# Side-chain swaps in a nanobody against a Thermoproteota protein

The target was a UDP-3-O-[3-hydroxymyristoyl] glucosamine N-acyltransferase non-repeat region domain-containing protein from a Thermoproteota archaeon, possibly a single domain of it.

Target sequence: MTFTNDMYPRAVSDSWEICKTLVKKGASIGANATIICNTTLGEYCMIGSGAVVTRDVPAHGLVVGNPARLVGYVCKCGQPLKDEISRDDKSIKMQCSKCNNETVISIKK

Starting nanobody (VHH): QVQLVESGGALVQPGGSLRLSCAASGFTISNNYMRWYRQAPGKEREWVAGMMFILDSTSYEDSVKGRFTISRDDARNTVYLQMNSLKPEDTAVYYCNVLSSAEYWGQGTQVTVSS

Modelled complex:
Amino acid sequence: MTFTNDMYPRAVSDSWEICKTLVKKGASIGANATIICNTTLGEYCMIGSGAVVTRDVPAHGLVVGNPARLVGYVCKCGQPLKDEISRDDKSIKMQCSKCNNETVISIKK
Amino acid sequence: QVQLVESGGALVQPGGSLRLSCAASGFTISNNYMRWYRQAPGKEREWVAGMMFILDSTSYEDSVKGRFTISRDDARNTVYLQMNSLKPEDTAVYYCNVLSSAEYWGQGTQVTVSS
């Protein structure tokens, strides 16, 4: 995996701006993934192998590709969340088919 | 901008088959979690089936397993729901849905299963 720390990398620049990536609890980062600085990797998110992350990843989010896109959600145990139990205007409650943990994911209206 | 347009809803007899289509624009279906929901008169909208393309993974609500199949045509950016062995209780408006950081819905297509 590769983290970058210069938002504007140029060989002739006389100035530097250091930016940070925040990796929250339980985040999984796949092999050869690149994480652009100034991003937050939400808790228990999963970054697919070879992904190039250019923006924040929500908690439990599964992102893949270049540029990385949110393609689904995962349980804290790592299994894809497929089974919806209930929902309201702001969130969906999902249940893991393997460990039965319930996960609430936030959605924008 | 994201749009989902369902089509293919019809009146069919019990035991019949029907294929619904969901044409997507403003995003690529192969990078997203695509789902089908349905809403019968007087009931809440319920999840029916989902496809996470990148994981090659499909899932179905128990009452439709073995009868309904979700599929896709990436070239047409379209998701399908093949519905076989239809029953009167499958009568509903069927909605296409995409879940990403935001959630988007189609307008729905009416399926009526009646003799």

Residues are numbered sequentially along each chain, not by an antibody scheme. The target site comprised strand residues Val64, Arg69 to Tyr73, Arg87, Ile92 and Met94, together with loop residues Pro80 to Glu84 and Ile107.

All structures and binding outcomes below were predicted computationally, not measured. Each variant was built on, and compared with, the best design up to that point, called the working design. The starting nanobody could not be placed reliably on the target.

## Positions across the three CDRs

Ser101Lys, in CDR3, underperformed the starting design in silico. It replaced a small polar side chain with a long cationic one, but neither design had a dependable binding mode, so contacts could not explain the decline.

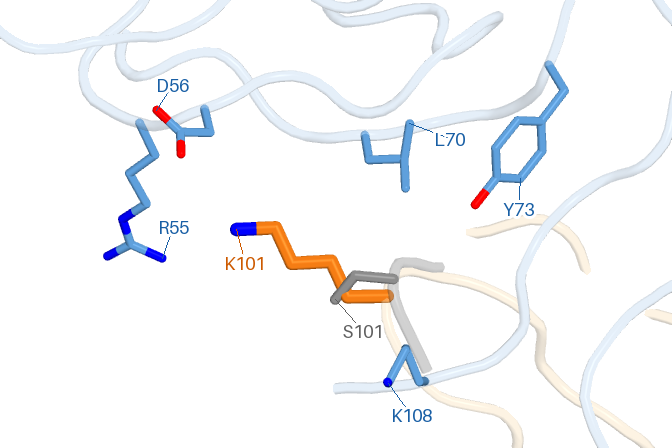
Ser101Lys is shown with target Arg55, Asp56, Leu70, Tyr73 and Lys108, with the old side chain in gray, the new one in orange and target residues in blue. Throughout, dashed lines are the polar contacts of just the one model drawn; the text counts only contacts that most of the models share.

Tyr33Arg + Ile54Lys + Ser100His + Ala102Gly, spanning all three CDRs, was predicted to be deleterious. The variant traded an aromatic and an aliphatic side chain for positive charges while also altering CDR3. Its placement stayed uncertain, and no single swap could be blamed.

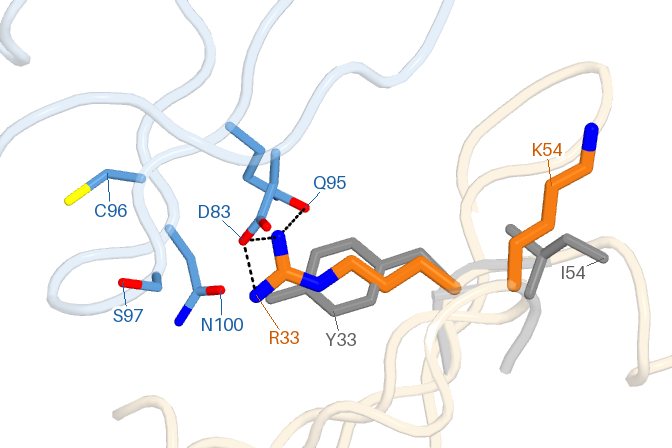
Tyr33Arg and Ile54Lys are shown with target Asp83, Gln95, Cys96 and Ser97, the old binder overlaid on the new pose.

For Asn31Leu, in CDR1, the prediction was neutral. Exchanging an amide for a hydrophobic group of similar size did not settle the nanobody on the target, and the swap was not kept.

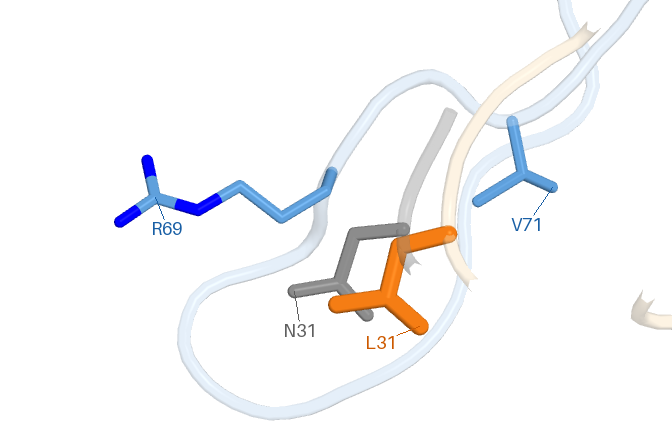
Asn31Leu is shown with target Arg69 and Val71.

Ser59Ile + Ser101Thr underperformed in silico. These β-branched replacements in CDR2 and CDR3 gave no reliable complex to interpret, and the starting sequence remained the working design.

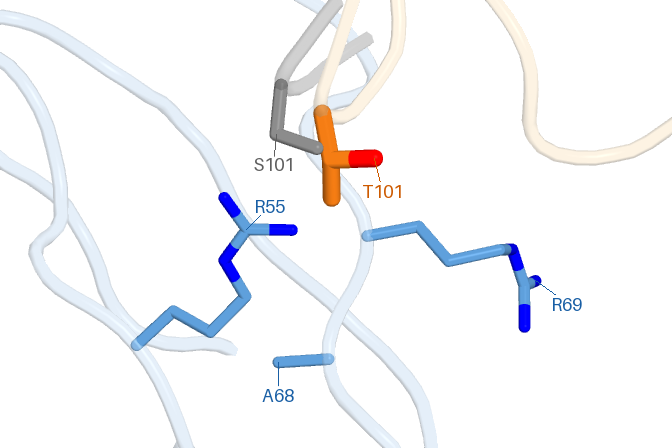
Ser101Thr is shown with target Arg55, Ala68 and Arg69, the old binder overlaid on the new pose.

## CDR1 and CDR2

Asn31Tyr + Met52Tyr was predicted to be beneficial and became the working design. A defined interface now appeared. In CDR1, Tyr31 rested against target Arg69. In CDR2, Tyr52 lay against target Gly72, Pro80, Leu81 and Lys82 and hydrogen-bonded to the backbone of target Tyr73 and Leu81. Tyrosine plausibly suited this junction of strand and loop by combining a flat packing surface with a hydroxyl, although the pair did not isolate either swap.

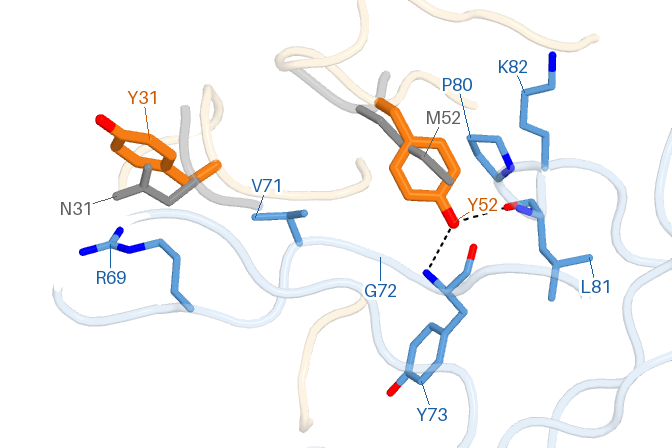
Met52Tyr and Asn31Tyr are shown with target Arg69, Val71, Gly72, Tyr73, Pro80, Leu81 and Lys82.

Ser57Gly + Thr58Val, in CDR2, was neutral in silico and was not retained. Ser57 had hydrogen-bonded to target Lys82 and Thr58 had grazed it, whereas neither replacement made a lasting contact. Binder Tyr33 also left Lys82, and binder Ser101 lost its backbone hydrogen bond with target Lys108. These interactions therefore appeared dispensable at this stage.

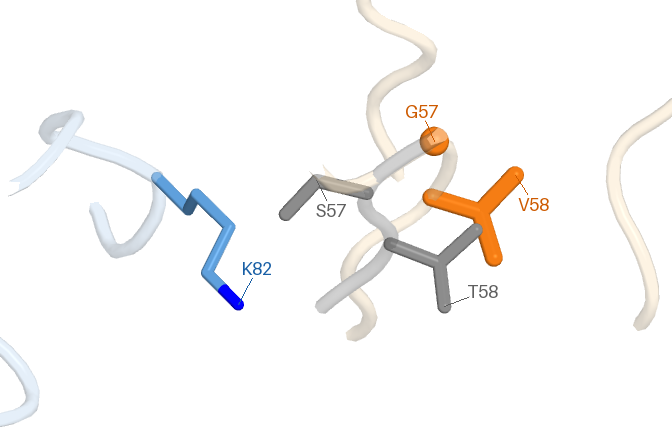
Ser57Gly and Thr58Val are shown with target Lys82.

## CDR3 and the neighbouring loops

Asn32Leu + Ser100Leu + Ser101Asp + Glu103Arg underperformed by a wide margin in silico, and the defined interface disappeared. In the working design, Asn32 had brushed target Val71, while Ser100 and Ser101 had made backbone hydrogen bonds to target Tyr73 and Lys108. Glu103 had contacted target Ile107 and formed a salt bridge with target Arg87. Reversing that charge could have introduced repulsion, but the other swaps may also have contributed.

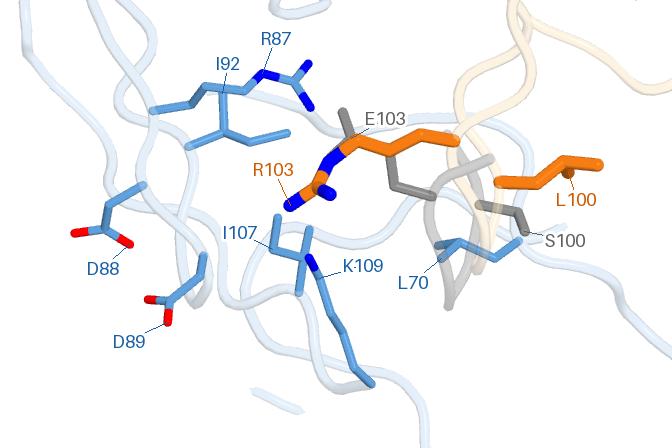
Glu103Arg and Ser100Leu are shown with target Leu70, Arg87, Ile92 and Ile107.

Arg35Gly + Leu55Tyr + Ser59Thr + Ser101Met was predicted to be strongly deleterious, leaving no trustworthy placement. Glycine could not preserve the salt bridge from Arg35 to target Glu84, although it also removed a positive charge near target Arg87. The other swaps enlarged residues that had touched target Pro80, Lys82 and Lys108, respectively. Either lost charge pairing or crowding could have been responsible.

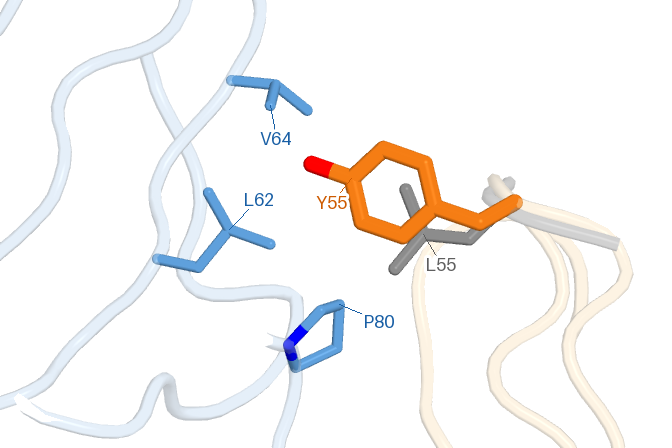
Leu55Tyr is shown with target Leu62, Val64 and Pro80, the variant overlaid on the earlier pose.

Ser101Gly, in CDR3, greatly outperformed the working design in silico and replaced it. The backbone hydrogen bond at this position moved from target Lys108 to target Leu70. Binder Leu99 shifted from target Ile92 to Leu70, while binder Tyr31 and Tyr33 gained contacts with target Val64 and Met94, respectively. The gain came despite losing the Arg35 salt bridge and the bond from Ser100 to target Tyr73. Glycine's flexibility and lack of a side chain probably let CDR3 align with the target strand.

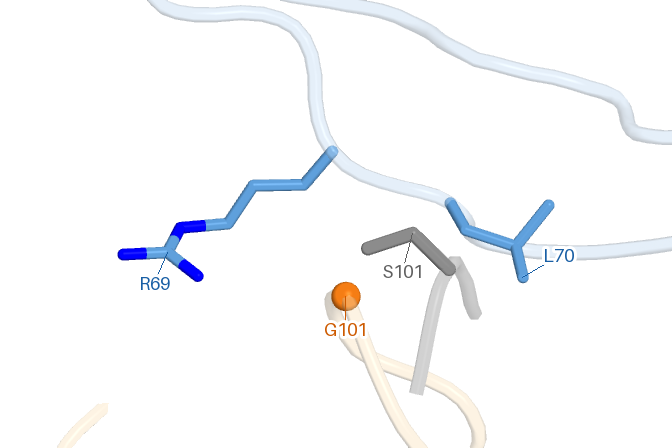
Ser101Gly is shown with target Arg69 and Leu70, the old binder overlaid on the new pose.

Phe53Val, in CDR2, was predicted to be highly deleterious. Neither residue made a persistent target contact, yet the interface rearranged. Binder Tyr33 lost its backbone hydrogen bond with target Val71, Leu99 left target Leu70, and Tyr31 moved from target Val64 to Arg69. A restored Arg35 salt bridge and a hydrogen bond from Ser100 to the target Leu70 backbone did not compensate. Phe53 may have supported the shape of the binding loops from within the nanobody.

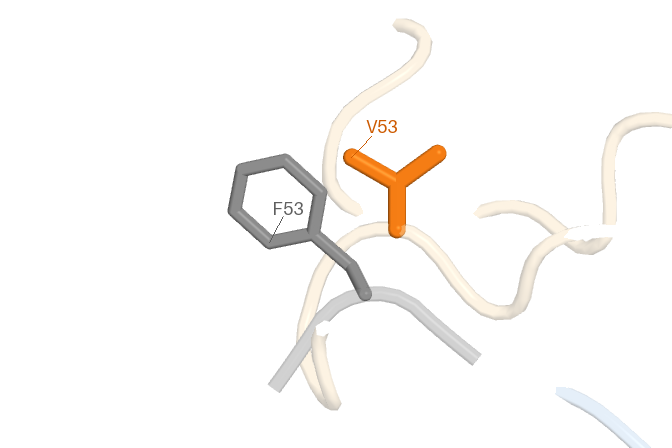
Phe53Val is shown, with no target residue close enough to be drawn.

Met34Phe + Ile54Gly + Ser100Tyr + Ala102Gly outperformed the working design in silico, and all four swaps were carried forward. Only position 100 touched the target consistently: a backbone hydrogen bond with target Leu70 gave way to tyrosine packing against target Arg69. Elsewhere, binder Ser57 gained contact with target Lys82, and Tyr31 left target Val64. Aromatic rings pair well with arginine, but the other three swaps could have helped indirectly, so credit could not be assigned.

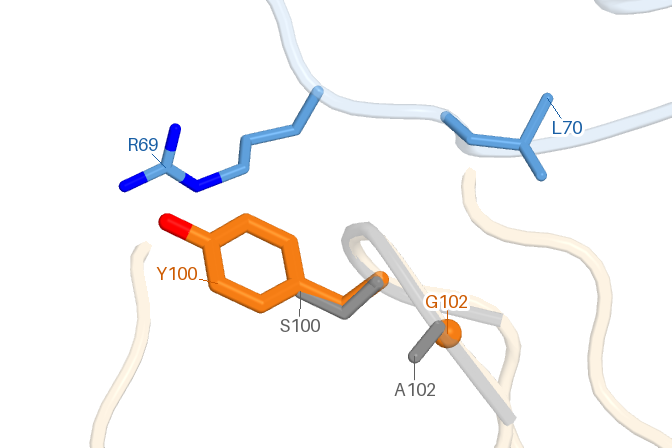
Ser100Tyr and Ala102Gly are shown with target Arg69 and Leu70.

## Residues facing the target's Arg69–Tyr73 strand and Pro80–Glu84 loop

With Asn32Phe + Ser59Glu, the predicted effect was strongly deleterious, and the binding mode became uncertain. Asn32 had sat against target Val71. Ser59 had nestled against target Lys82 and Asp83, hydrogen-bonding to the Lys82 backbone. Phenylalanine may have been too bulky, or glutamate may have been poorly tolerated near the target's acidic Asp83 and Glu84.

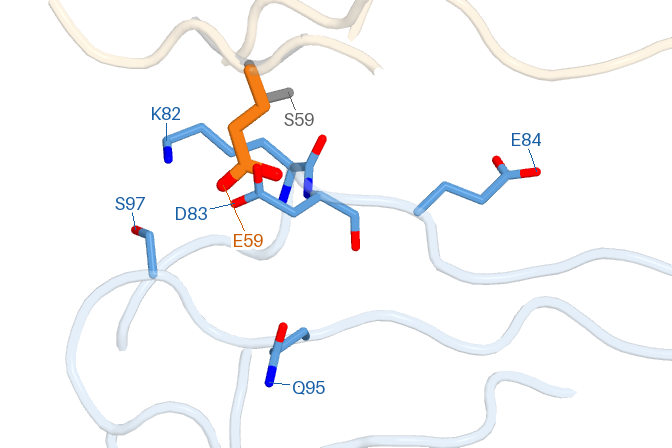
Ser59Glu is shown with target Lys82, Asp83 and Glu84, the variant overlaid on the earlier pose.

Tyr52Ile underperformed severely in silico. This CDR2 swap alone was enough to abolish reliable placement. Isoleucine had neither the ring that had covered target Gly72 and Pro80 to Lys82 nor a hydroxyl to reach the backbone of target Tyr73 and Leu81. Hydrophobicity alone appeared insufficient here, consistent with the uncertain placement of the earlier Met52 designs.

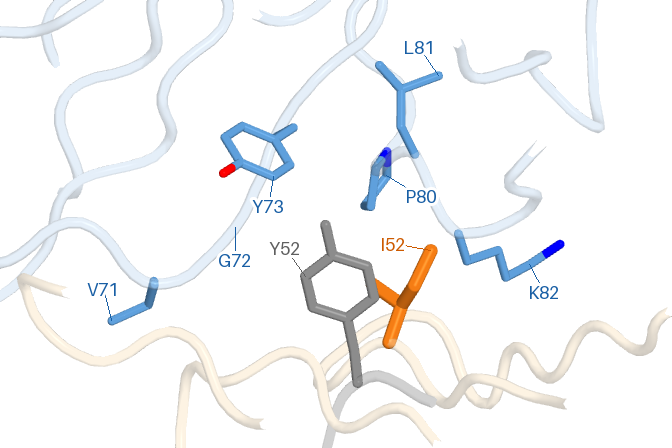
Tyr52Ile is shown with target Gly72, Tyr73, Pro80, Leu81 and Lys82, the variant overlaid on the earlier pose.

Tyr33Phe + Gly101Arg was predicted to be markedly deleterious and yielded no well-defined complex. Tyr33 had made a backbone hydrogen bond with target Val71, contacted target Lys82 and Met94, and hydrogen-bonded to the Lys82 backbone. Phenylalanine kept the ring but lacked the hydroxyl. Arginine added bulk where Gly101 had paired with the target Leu70 backbone, so either swap could account for the loss.

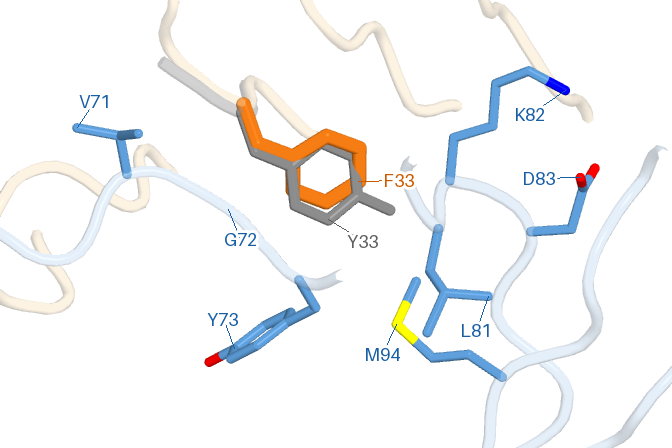
Tyr33Phe is shown with target Val71, Lys82, Asp83 and Met94, the variant overlaid on the earlier pose.

Tyr31Ser + Leu55Val + Tyr100Leu + Gly101Arg also underperformed sharply in silico, with no dependable placement. Tyr31 and Leu55 had only grazed target Val71 and Pro80. The CDR3 swaps were the likelier causes, since they removed both the ring against target Arg69 and the glycine beside target Leu70.

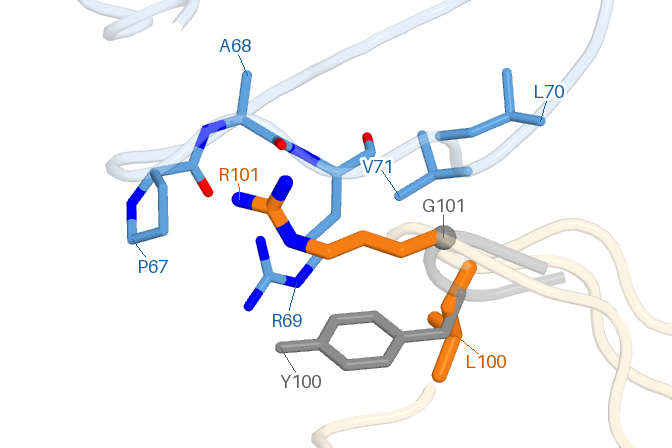
Tyr100Leu and Gly101Arg are shown with target Ala68, Arg69, Leu70 and Val71, the variant overlaid on the earlier pose.

Tyr100Val + Glu103Arg, both in CDR3, had a large deleterious predicted effect, and the interface was no longer resolved. Valine offered target Arg69 less surface than tyrosine, while arginine replaced the salt bridge to target Arg87 with a like charge. Because the small Ser100 had earlier supported a defined complex, charge reversal seemed the stronger explanation, though it was never tested alone.

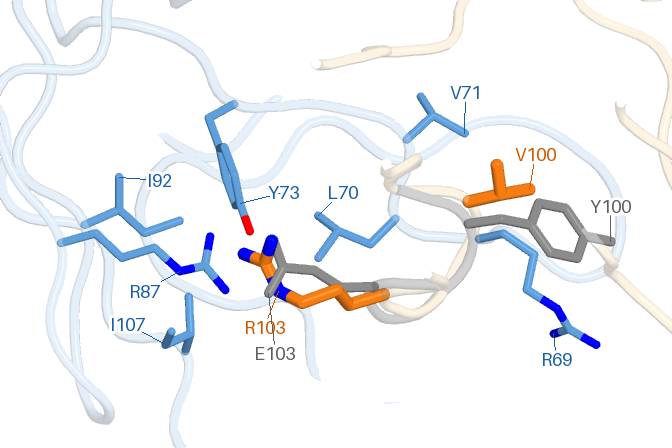
Glu103Arg and Tyr100Val are shown with target Arg69, Leu70, Tyr73 and Arg87, the variant overlaid on the earlier pose.

## The interface as a whole

The best design carried Asn31Tyr + Met34Phe + Met52Tyr + Ile54Gly + Ser100Tyr + Gly at both positions 101 and 102. It far outperformed the starting nanobody in silico, and its interface was modelled with confidence.

Final sequence: QVQLVESGGALVQPGGSLRLSCAASGFTISYNYFRWYRQAPGKEREWVAGMYFGLDSTSYEDSVKGRFTISRDDARNTVYLQMNSLKPEDTAVYYCNVLYGGEYWGQGTQVTVSS

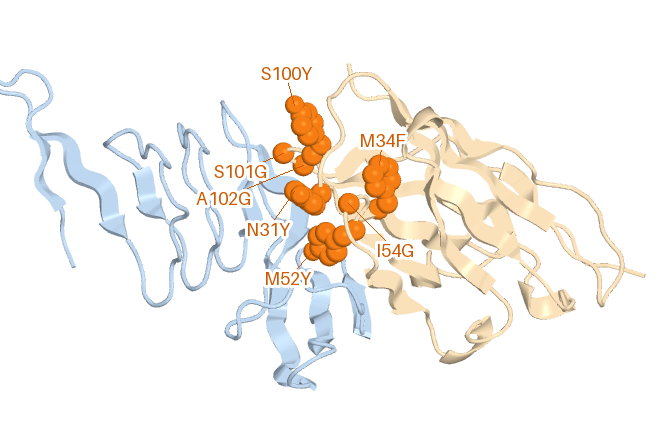
The final complex is shown with the target in pale blue, the binder in pale orange and side chains that differ from the start as orange spheres.

The predictions favored a binder that paired with the target strand through its backbone, with Tyr33 meeting target Val71 and Gly101 meeting target Leu70. Binder Leu99 covered target Leu70 to Tyr73, Asn32 touched target Val71, and Tyr100 lay against target Arg69. Binder Tyr52 bridged the strand and the loop, where Tyr33, Ser57 and Ser59 surrounded target Lys82. The framework also took part, with Trp47 against target Asp83 and Glu84, Tyr37 hydrogen-bonded to target Glu84 and Arg87, and Trp105 against Arg87.

Single swaps most clearly supported tyrosine at binder position 52, glycine at 101 and phenylalanine at 53, even though the last made no steady contact. Combined swaps more tentatively favored tyrosines at 33 and 100, small polar residues at 32 and 59, and an acid at 103 opposite target Arg87. The predictions argued against aliphatic replacements at 52 and 53, added bulk at 101 and a positive charge at 103. They also argued against trading the backbone pairing along the target strand for a salt bridge to target Glu84.